# Mutating a minibinder against an NTF2 domain-containing protein

Our target was an NTF2 domain-containing protein from Neoarthrinium moseri.

Target sequence: MPLPSIETQSKVATADRFVEHYYDALNKNQRGQLAQYYCSTSNKLTAASLTPDISFNGRVITSVPELQELLEKQGTPVHFEVLSYDAHPVNPHYIIGAPDAQAQSDKGDKLSFVVQVTGTVKFGKGDEATHKSFNESFVMVPHWEAQVKNAPRGLKRWLVASQNSRYL

Starting binder: SEEEIEEALRDLFYLMAVYSSEFEEWFRENRLLSPREFRELMRLLRDFVEKDYEGDPGAEEAFRRVERFIRRHPRAMRELFREVFR

Here is the predicted structure of the unmutated complex.
Amino acid sequence: MPLPSIETQSKVATADRFVEHYYDALNKNQRGQLAQYYCSTSNKLTAASLTPDISFNGRVITSVPELQELLEKQGTPVHFEVLSYDAHPVNPHYIIGAPDAQAQSDKGDKLSFVVQVTGTVKFGKGDEATHKSFNESFVMVPHWEAQVKNAPRGLKRWLVASQNSRYL
Amino acid sequence: SEEEIEEALRDLFYLMAVYSSEFEEWFRENRLLSPREFRELMRLLRDFVEKDYEGDPGAEEAFRRVERFIRRHPRAMRELFREVFR
């Protein structure tokens, strides 16, 4: 019986952790900082002119704090239920923002991948709750600061560089 | 190198945690782990994967706990490595 491919599916397995943590933060406690998930938290990616490219229901969002404010203004209660996700490599040779040693090394995670999430978002409670389907697409890029020896603890290994969200 | 081996094991641990049903069926079909043993392996894997993803300082010990489980099942480990890294 064939088992899943290590090369293509093992790095995507990190997407499972991102999806669980990201939507848990949205559902349980909006006080958590969403910034920790985005490329703006990386000095190396920022120095390479990478900033989060966020679109929400057709609206360009210019910063993670703006996204946080928008999400908080959706009203309460709001609950995201993830029904499925998929992920696959986009650029298997991603080196944007990488220190020269890491860019030239045979080792380390040097790719970008997309995570596509589908689910429902519920507004309100009980019999009067309304539901919409949602789709979100995230492009994940390496957090170079997390890949070095003696990296600070607590760094996410992958960061969102772009996000496209749509309620349907 | 030991660093390369540990990177490969990390990838394998994530893969097993996410594709748990496929690995459960494979271990059962090949009679390599009992259902109870697989549940313990999965508990250890999920603990590691969560801590590793968050950069929790307990991730190193969690990794070693999975390694110790695997060492207690050397036949299962050899067959798993043969299948996954062939």

Every structure here was predicted, and every binding outcome was computed from those structures rather than measured.

## Mutant 1

We began with L15R, E50K and F85H. The binder's Leu15 had rested against target Pro4, Ile6, Gln9 and Ser10, with Phe85 sharing Ile6. Its Glu50 had salt-bridged target Arg17 and hydrogen-bonded to His21.

These mutations made predicted binding far worse, so the start remained the running best. No reliable pose emerged. Plausibly, lysine repelled target Arg17, or arginine suited the leucine's partly nonpolar patch poorly.

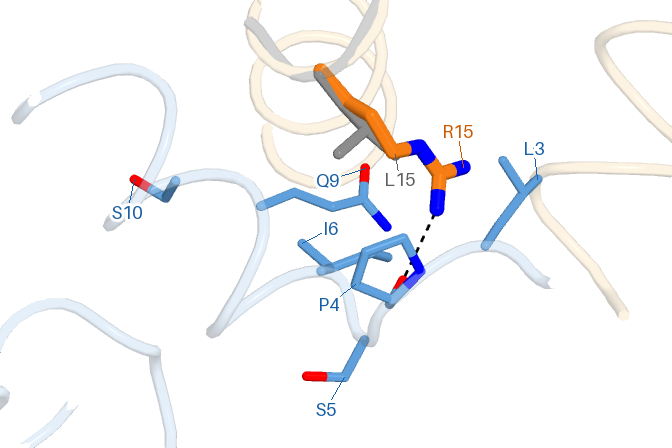
L15R, with the old side chain gray, the new one orange, and target residues including Ile6, Gln9 and Ser10 blue. Only one of the repeated predictions is pictured each time, with dashes for its possible hydrogen bonds; the text follows the consensus of the predictions, so the two can differ.

## Mutant 2

E50D and E54Q changed two glutamates on binder helix 3. Both had hydrogen-bonded to target His21, and the first had also paired with Arg17.

With these applied, predicted binding went up, giving a new running best. Asp50 kept the salt bridge and hydrogen bond, while Gln54 simply leaned on target His21. A shorter acid or less negative charge may have fitted better.

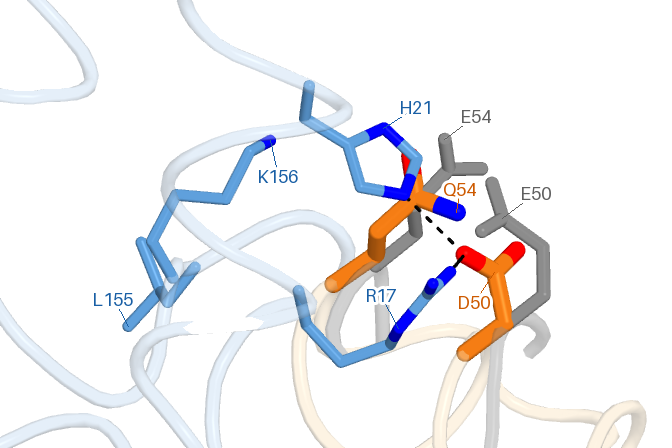
E50D and E54Q beside target Arg17 and His21.

## Mutant 3

Next came L15Y, Y53F and E83W. Leu15 had touched target Ile6 and Gln9, Tyr53 had nestled among target Arg17, Phe18, His21 and Lys156, and Glu83 had grazed target Pro2.

The trio was a large loss for predicted binding and was dropped. The binder could not be placed confidently. Perhaps tyrosine was too bulky at position 15, though nothing isolated that change.

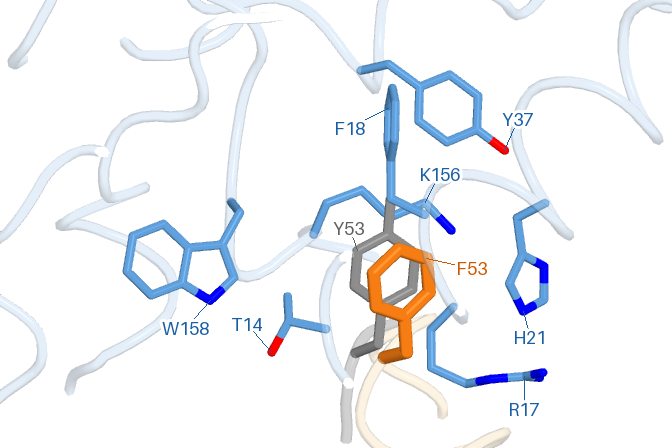
Y53F among target Arg17, Phe18, His21 and Lys156.

## Mutant 4

Here we had W26I, Q54N and G55T. Trp26 had brushed target Met1, Gln54 had touched target His21, and the loop residue Gly55 had made backbone hydrogen bonds with target Gly154 and Leu155.

Once these were made, the modelled interaction was badly undermined, leaving no trustworthy pose. Glycine allows close approaches and unusual backbone angles, which threonine may have prevented.

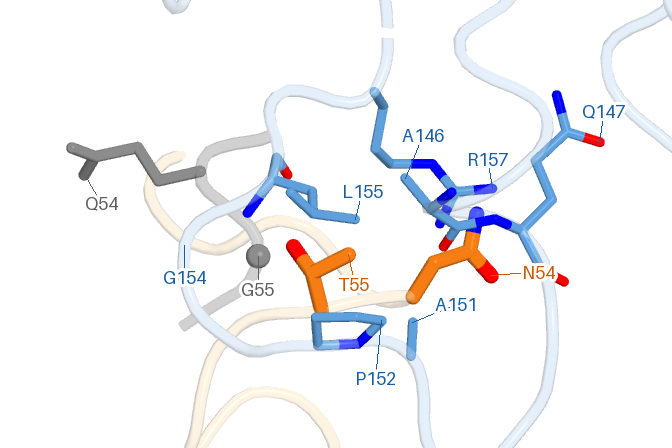
Q54N and G55T, overlaid on the earlier pose, near target Gly154 and Leu155.

## Mutant 5

Then came Q54M, P57E and A59V. Gln54 had lain against target His21 and Pro57 against target Arg153, while Ala59, on helix 4, had no consistent partner.

After these mutations, the binder showed a gain in predicted affinity and became the running best. Met54 reached target His21 and Lys156, and Glu57 added a salt bridge to target Arg153. Elsewhere, Arg10 met target Arg157, and Leu15 met target Ser10. Flexible hydrophobic packing and charge pairing may both have helped.

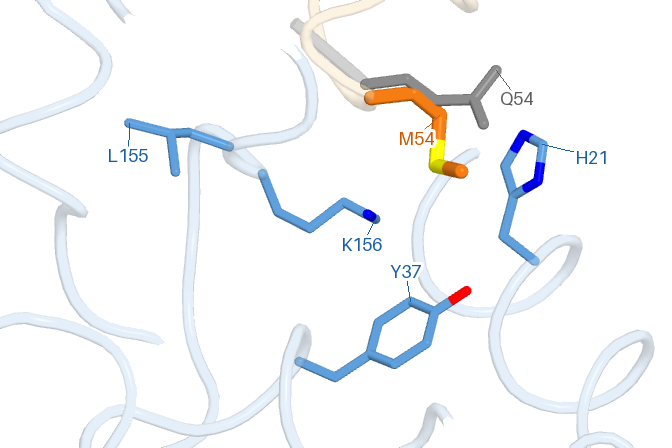
Q54M beside target His21 and Lys156.

## Mutant 6

This mutant combined R10K, L15T and E57Y. Arg10 had salt-bridged target Asp109 and touched Arg157, Leu15 had covered target Ile6, Gln9 and Ser10, and Glu57 had paired with target Arg153.

This sequence was predicted to bind more loosely and was set aside. Lys10 held no steady contact, Thr15 kept only target Ile6, and Tyr57 touched target Arg153 without a salt bridge. New packing elsewhere apparently could not compensate.

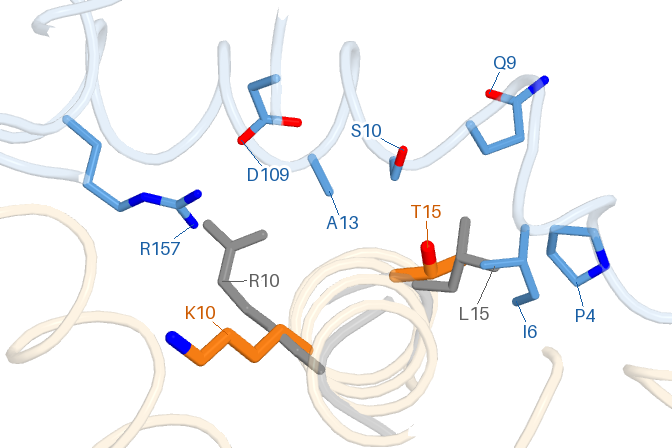
L15T and R10K near target Ile6, Asp109 and Arg157.

## Mutant 7

What about F27L, Y53F and E60D? Of the old residues, only Tyr53 had steadily engaged the target, touching its Thr14, Arg17, Phe18, His21 and Lys156 and bonding backbone to backbone with its Arg157.

The mutations made predicted binding better, and all were carried into the running best. Phe53 traded target Thr14 for Trp158, and Asp56 gained a backbone hydrogen bond to target Arg153. This partly aromatic pocket may prefer a ring without a hydroxyl, although the other mutations could have contributed indirectly.

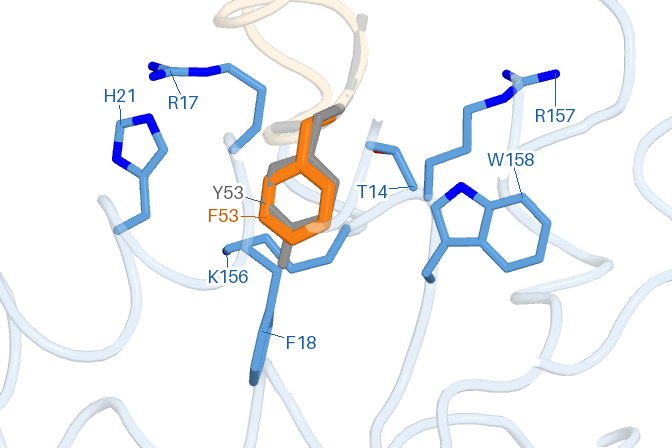
Y53F among target Phe18, His21 and Trp158.

## Mutant 8

D52N, F53Y and M54I sat together on helix 3. Asp52 had salt-bridged target Arg157, Phe53 had filled that pocket, and Met54 had spanned target His21 and Lys156.

The combination was a heavy loss for computed binding, with no dependable pose. Tyrosine had been accommodated earlier, so suspicion fell more on the lost charge or the branched isoleucine.

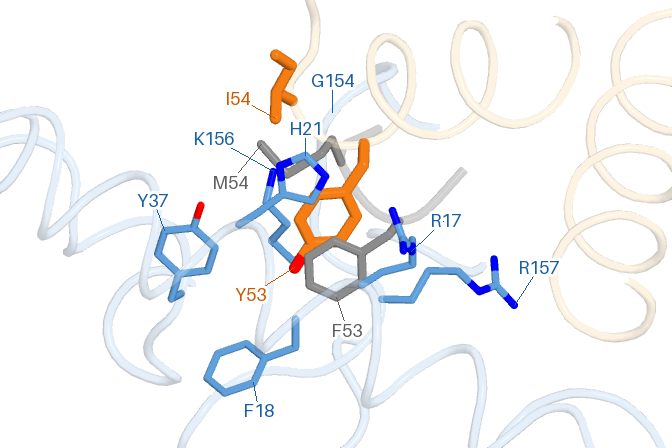
F53Y and M54I near target Phe18, His21 and Lys156.

## Mutant 9

We moved to D50S, M54V and F85I. Asp50 had held target Arg17 and His21, Met54 had touched target His21 and Lys156, and Phe85 had covered target Ile6.

With these applied, predicted binding went down sharply. Val54 kept both partners, but Ser50 offered only a hydrogen bond to target Arg17, and Ile85 made no lasting contact. Losing the salt bridge and the aromatic packing probably mattered.

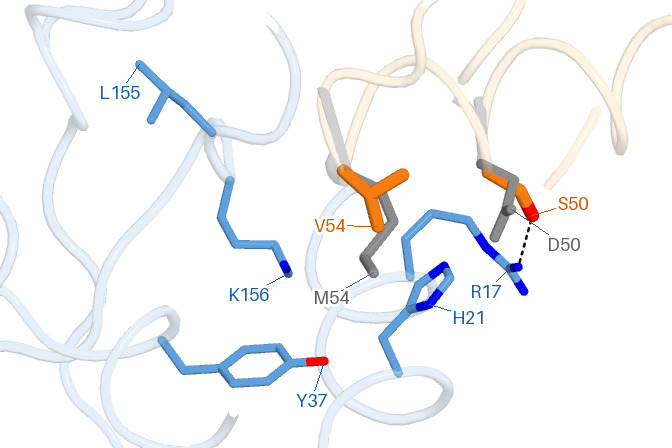
M54V and D50S beside target Arg17, His21 and Lys156.

## Mutant 10

R10K and G55S came next. Arg10 had paired with target Asp109, and Gly55 had bonded to the backbone of target Gly154.

Once both were made, the predicted interaction was severely weakened, and the binder's placement became uncertain. Even serine may have crowded the loop, though lysine had also failed to keep arginine's contacts in mutant 6.

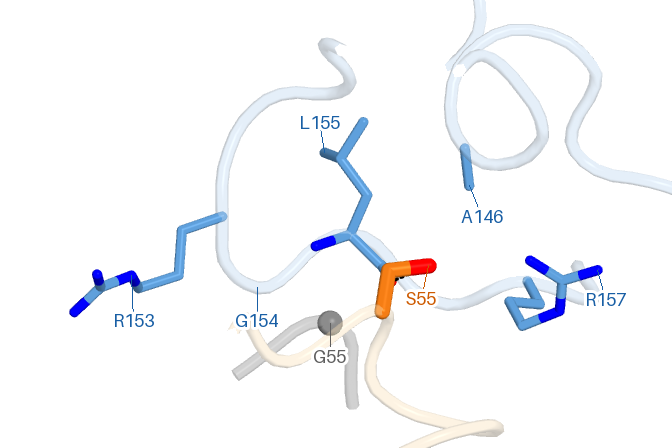
G55S near target Arg153, Gly154 and Leu155.

## Mutant 11

L15V and D50E shortened one side chain and lengthened another. Leu15 had contacted target Ile6, Gln9 and Ser10, and Asp50 had engaged target Arg17 and His21.

The resulting sequence was expected to bind far more loosely. Both new residues kept those partners, so their own contacts did not explain it. Phe53, however, lost target Lys156 and Trp158 and gained Thr14, suggesting that the binder had shifted.

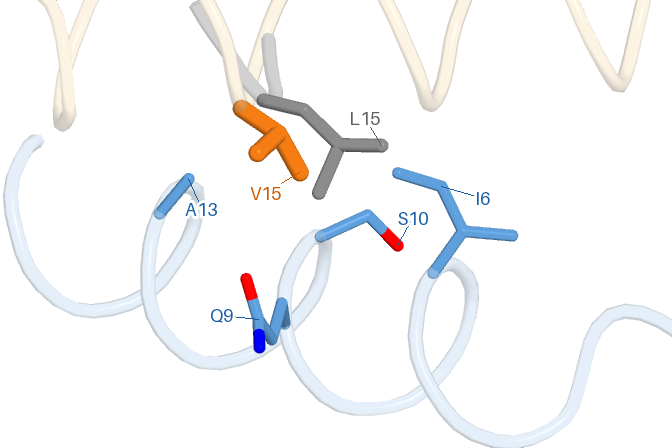
L15V beside target Ile6, Gln9 and Ser10.

## Mutant 12

Then we had E7Y, D56T and V84M. Glu7 had touched target Lys107 and hydrogen-bonded to Gly108, Asp56 had bonded to target Arg153, and Val84 had rested on target Ile6.

After these mutations, the binder showed lower predicted affinity than the running best. Tyr7 lay against target Lys107 and Gly108, and Met84 added target Leu3. However, Thr56 disengaged, and Asp11 lost target Ser10 and Lys11. The lost polar bonds seemingly outweighed the extra packing.

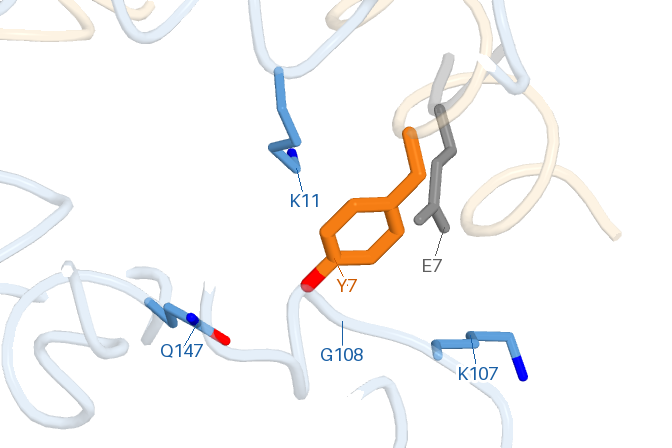
E7Y near target Lys107 and Gly108.

## Mutant 13

This one carried D11Q, L15M and D52L. Asp11 and Asp52 had salt-bridged target Lys11 and Arg157 respectively, while Leu15 had sat on target Ile6, Gln9 and Ser10.

Together they made modelled binding far worse, and no convincing complex formed. Removing two acids that faced positive side chains was a likely cause.

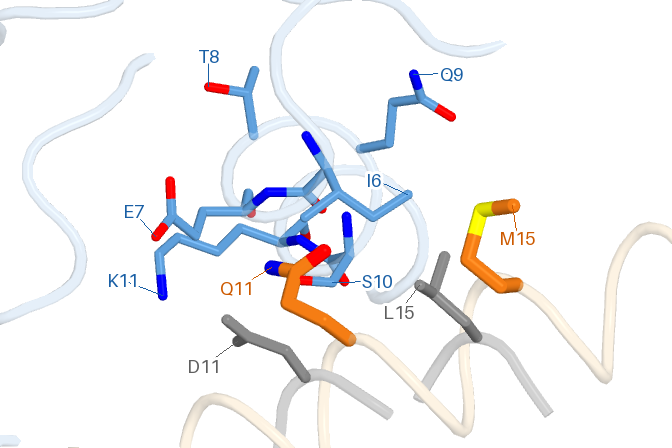
L15M and D11Q, overlaid on the earlier pose, near target Ile6, Ser10 and Lys11.

## Mutant 14

V49I and V59I each added one carbon. Val49 had pressed against target Arg17, while Val59 had only skimmed target Arg153.

With both applied, computed binding fell steeply. Ile49 merely grazed target Thr14, and Ile59 had no steady partner. Despite gains elsewhere, Asp11 lost target Ser10 and Phe53 lost target Lys156. The added bulk may have nudged the helices out of position.

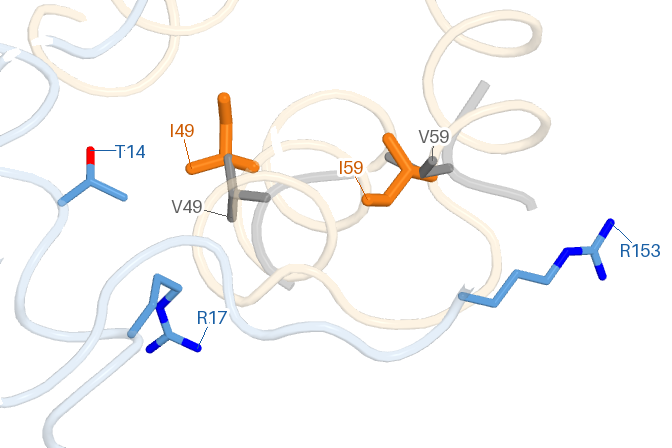
V49I and V59I with target Thr14, Arg17 and Arg153.

## Mutant 15

Next were Y14F, V18S and E57S. On helix 1, Tyr14 had touched target Thr14, and Val18 had met target Ala13 and Asp16. Glu57 had lain along target Arg153.

The set was a major loss for predicted binding, and its pose was unresolved. Small, polar serine may have been a poor replacement for valine against target Ala13.

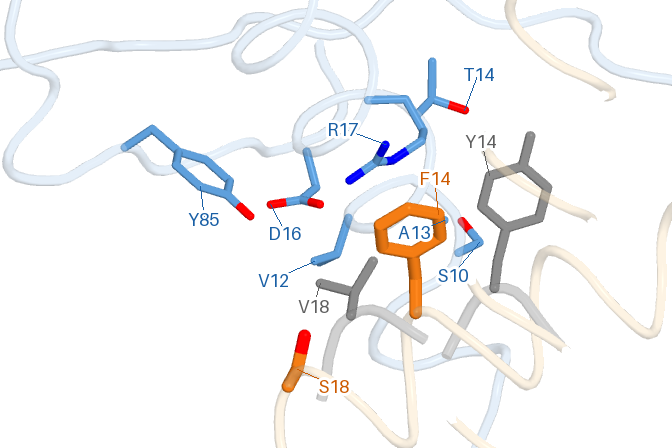
Y14F and V18S near target Ala13, Thr14 and Asp16.

## Mutant 16

E4Q, D56A and E57L each replaced an acid. Glu4 had scarcely reached target Lys107, while Asp56 and Glu57 had both contacted target Arg153.

Once these were made, the computed interaction was greatly weakened, with no credible pose to inspect. The binder may have lost attraction to these positively charged target loops.

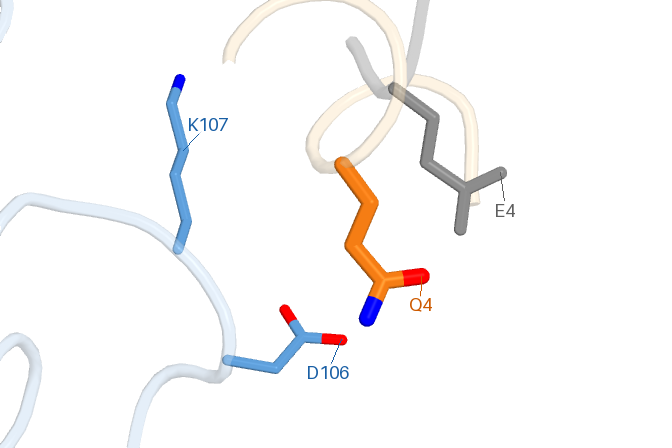
E4Q beside target Asp106 and Lys107.

## Mutant 17

We turned to V18Y, F53E and G58D. Val18 had touched target Ala13 and Asp16, Phe53 had occupied the pocket by target Phe18 and Trp158, and Gly58 had no regular partner.

After these mutations, predicted affinity was far below that of the running best, and the binder could not be reliably positioned. Burying a charge in the ring's place was probably costly, and Tyr18 may have added crowding.

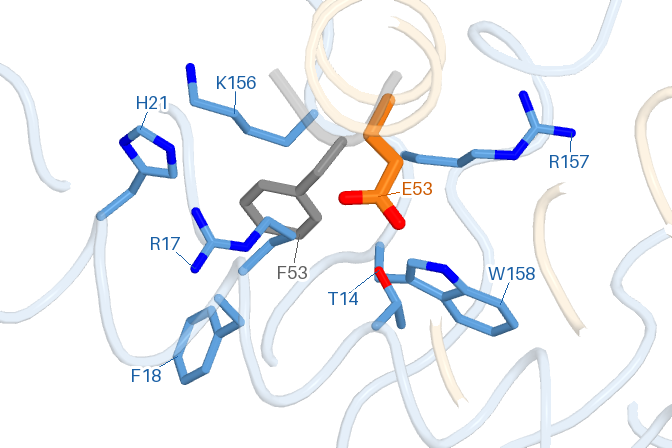
F53E, overlaid on the earlier pose, among target Phe18, His21 and Trp158.

## Mutant 18

M54Q and G55W changed the end of helix 3 and the adjoining loop. Met54 had lain across target His21 and Lys156, and Gly55 had bonded to target Gly154.

This sequence was predicted to bind much more loosely and had no well-defined pose. Glutamine had been tolerated at position 54 before, which made the bulky tryptophan the likelier cause.

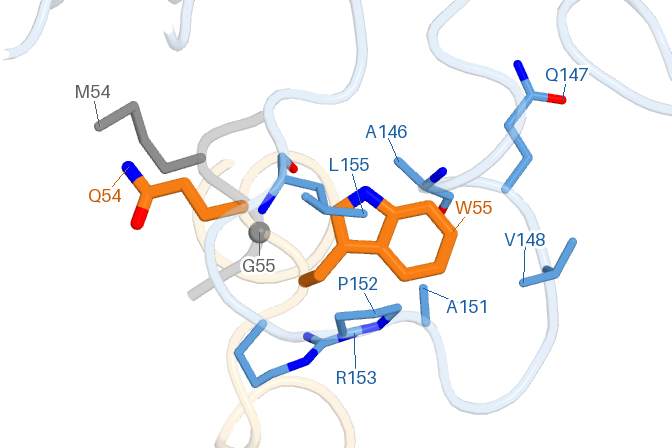
M54Q and G55W, overlaid on the earlier pose, near target Pro152, Arg153 and Leu155.

## What this target wanted

The overall best was mutant 7, predicted to bind far better than the start, with a confidently modelled interface. It carried F27L, E50D, Y53F, E54M, P57E, A59V and E60D.

Final binder: SEEEIEEALRDLFYLMAVYSSEFEEWLRENRLLSPREFRELMRLLRDFVDKDFMGDEGVDEAFRRVERFIRRHPRAMRELFREVFR

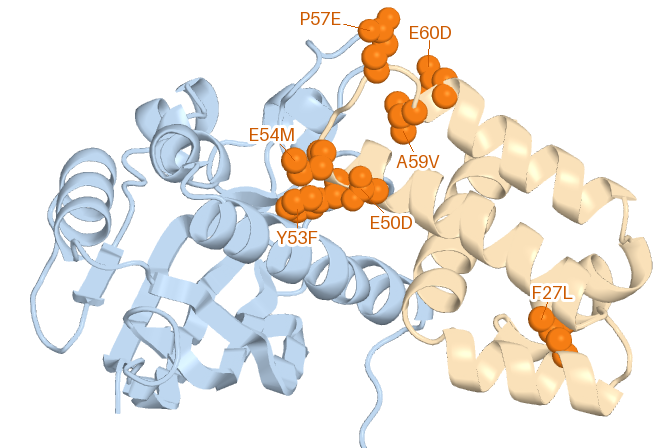
The final complex, with the target pale blue, the binder pale orange, and side chains that differ from the start as orange spheres.

Because mutations always came in groups, our lessons about single positions remained inferences. On binder helix 3, the predictions favored compact Val49 and the short acid Asp50 against target Arg17, with Asp52 facing target Arg157. They also favored aromatic Phe53 in the pocket by target Phe18, His21 and Trp158, and flexible, unbranched Met54 beside it. In the following loop, they preferred Gly55 against the backbone of target Gly154, and acids at 56 and 57 near target Arg153.

On binder helix 1, they favored complementary charges, with Arg10 facing target Asp109 and Asp11 facing target Lys11. The binder's Tyr14, Leu15 and Val18, joined by Val84 and Phe85, supplied largely hydrophobic packing along the target helix from Ile6 to Asp16.

The changes to avoid, by these predictions, were adding a side chain at 55, putting a charge at 53, replacing Leu15, and removing acids that faced the target's basic residues. Even conservative swaps deserved caution, since a carbon more or less at two positions was enough to lower predicted binding sharply.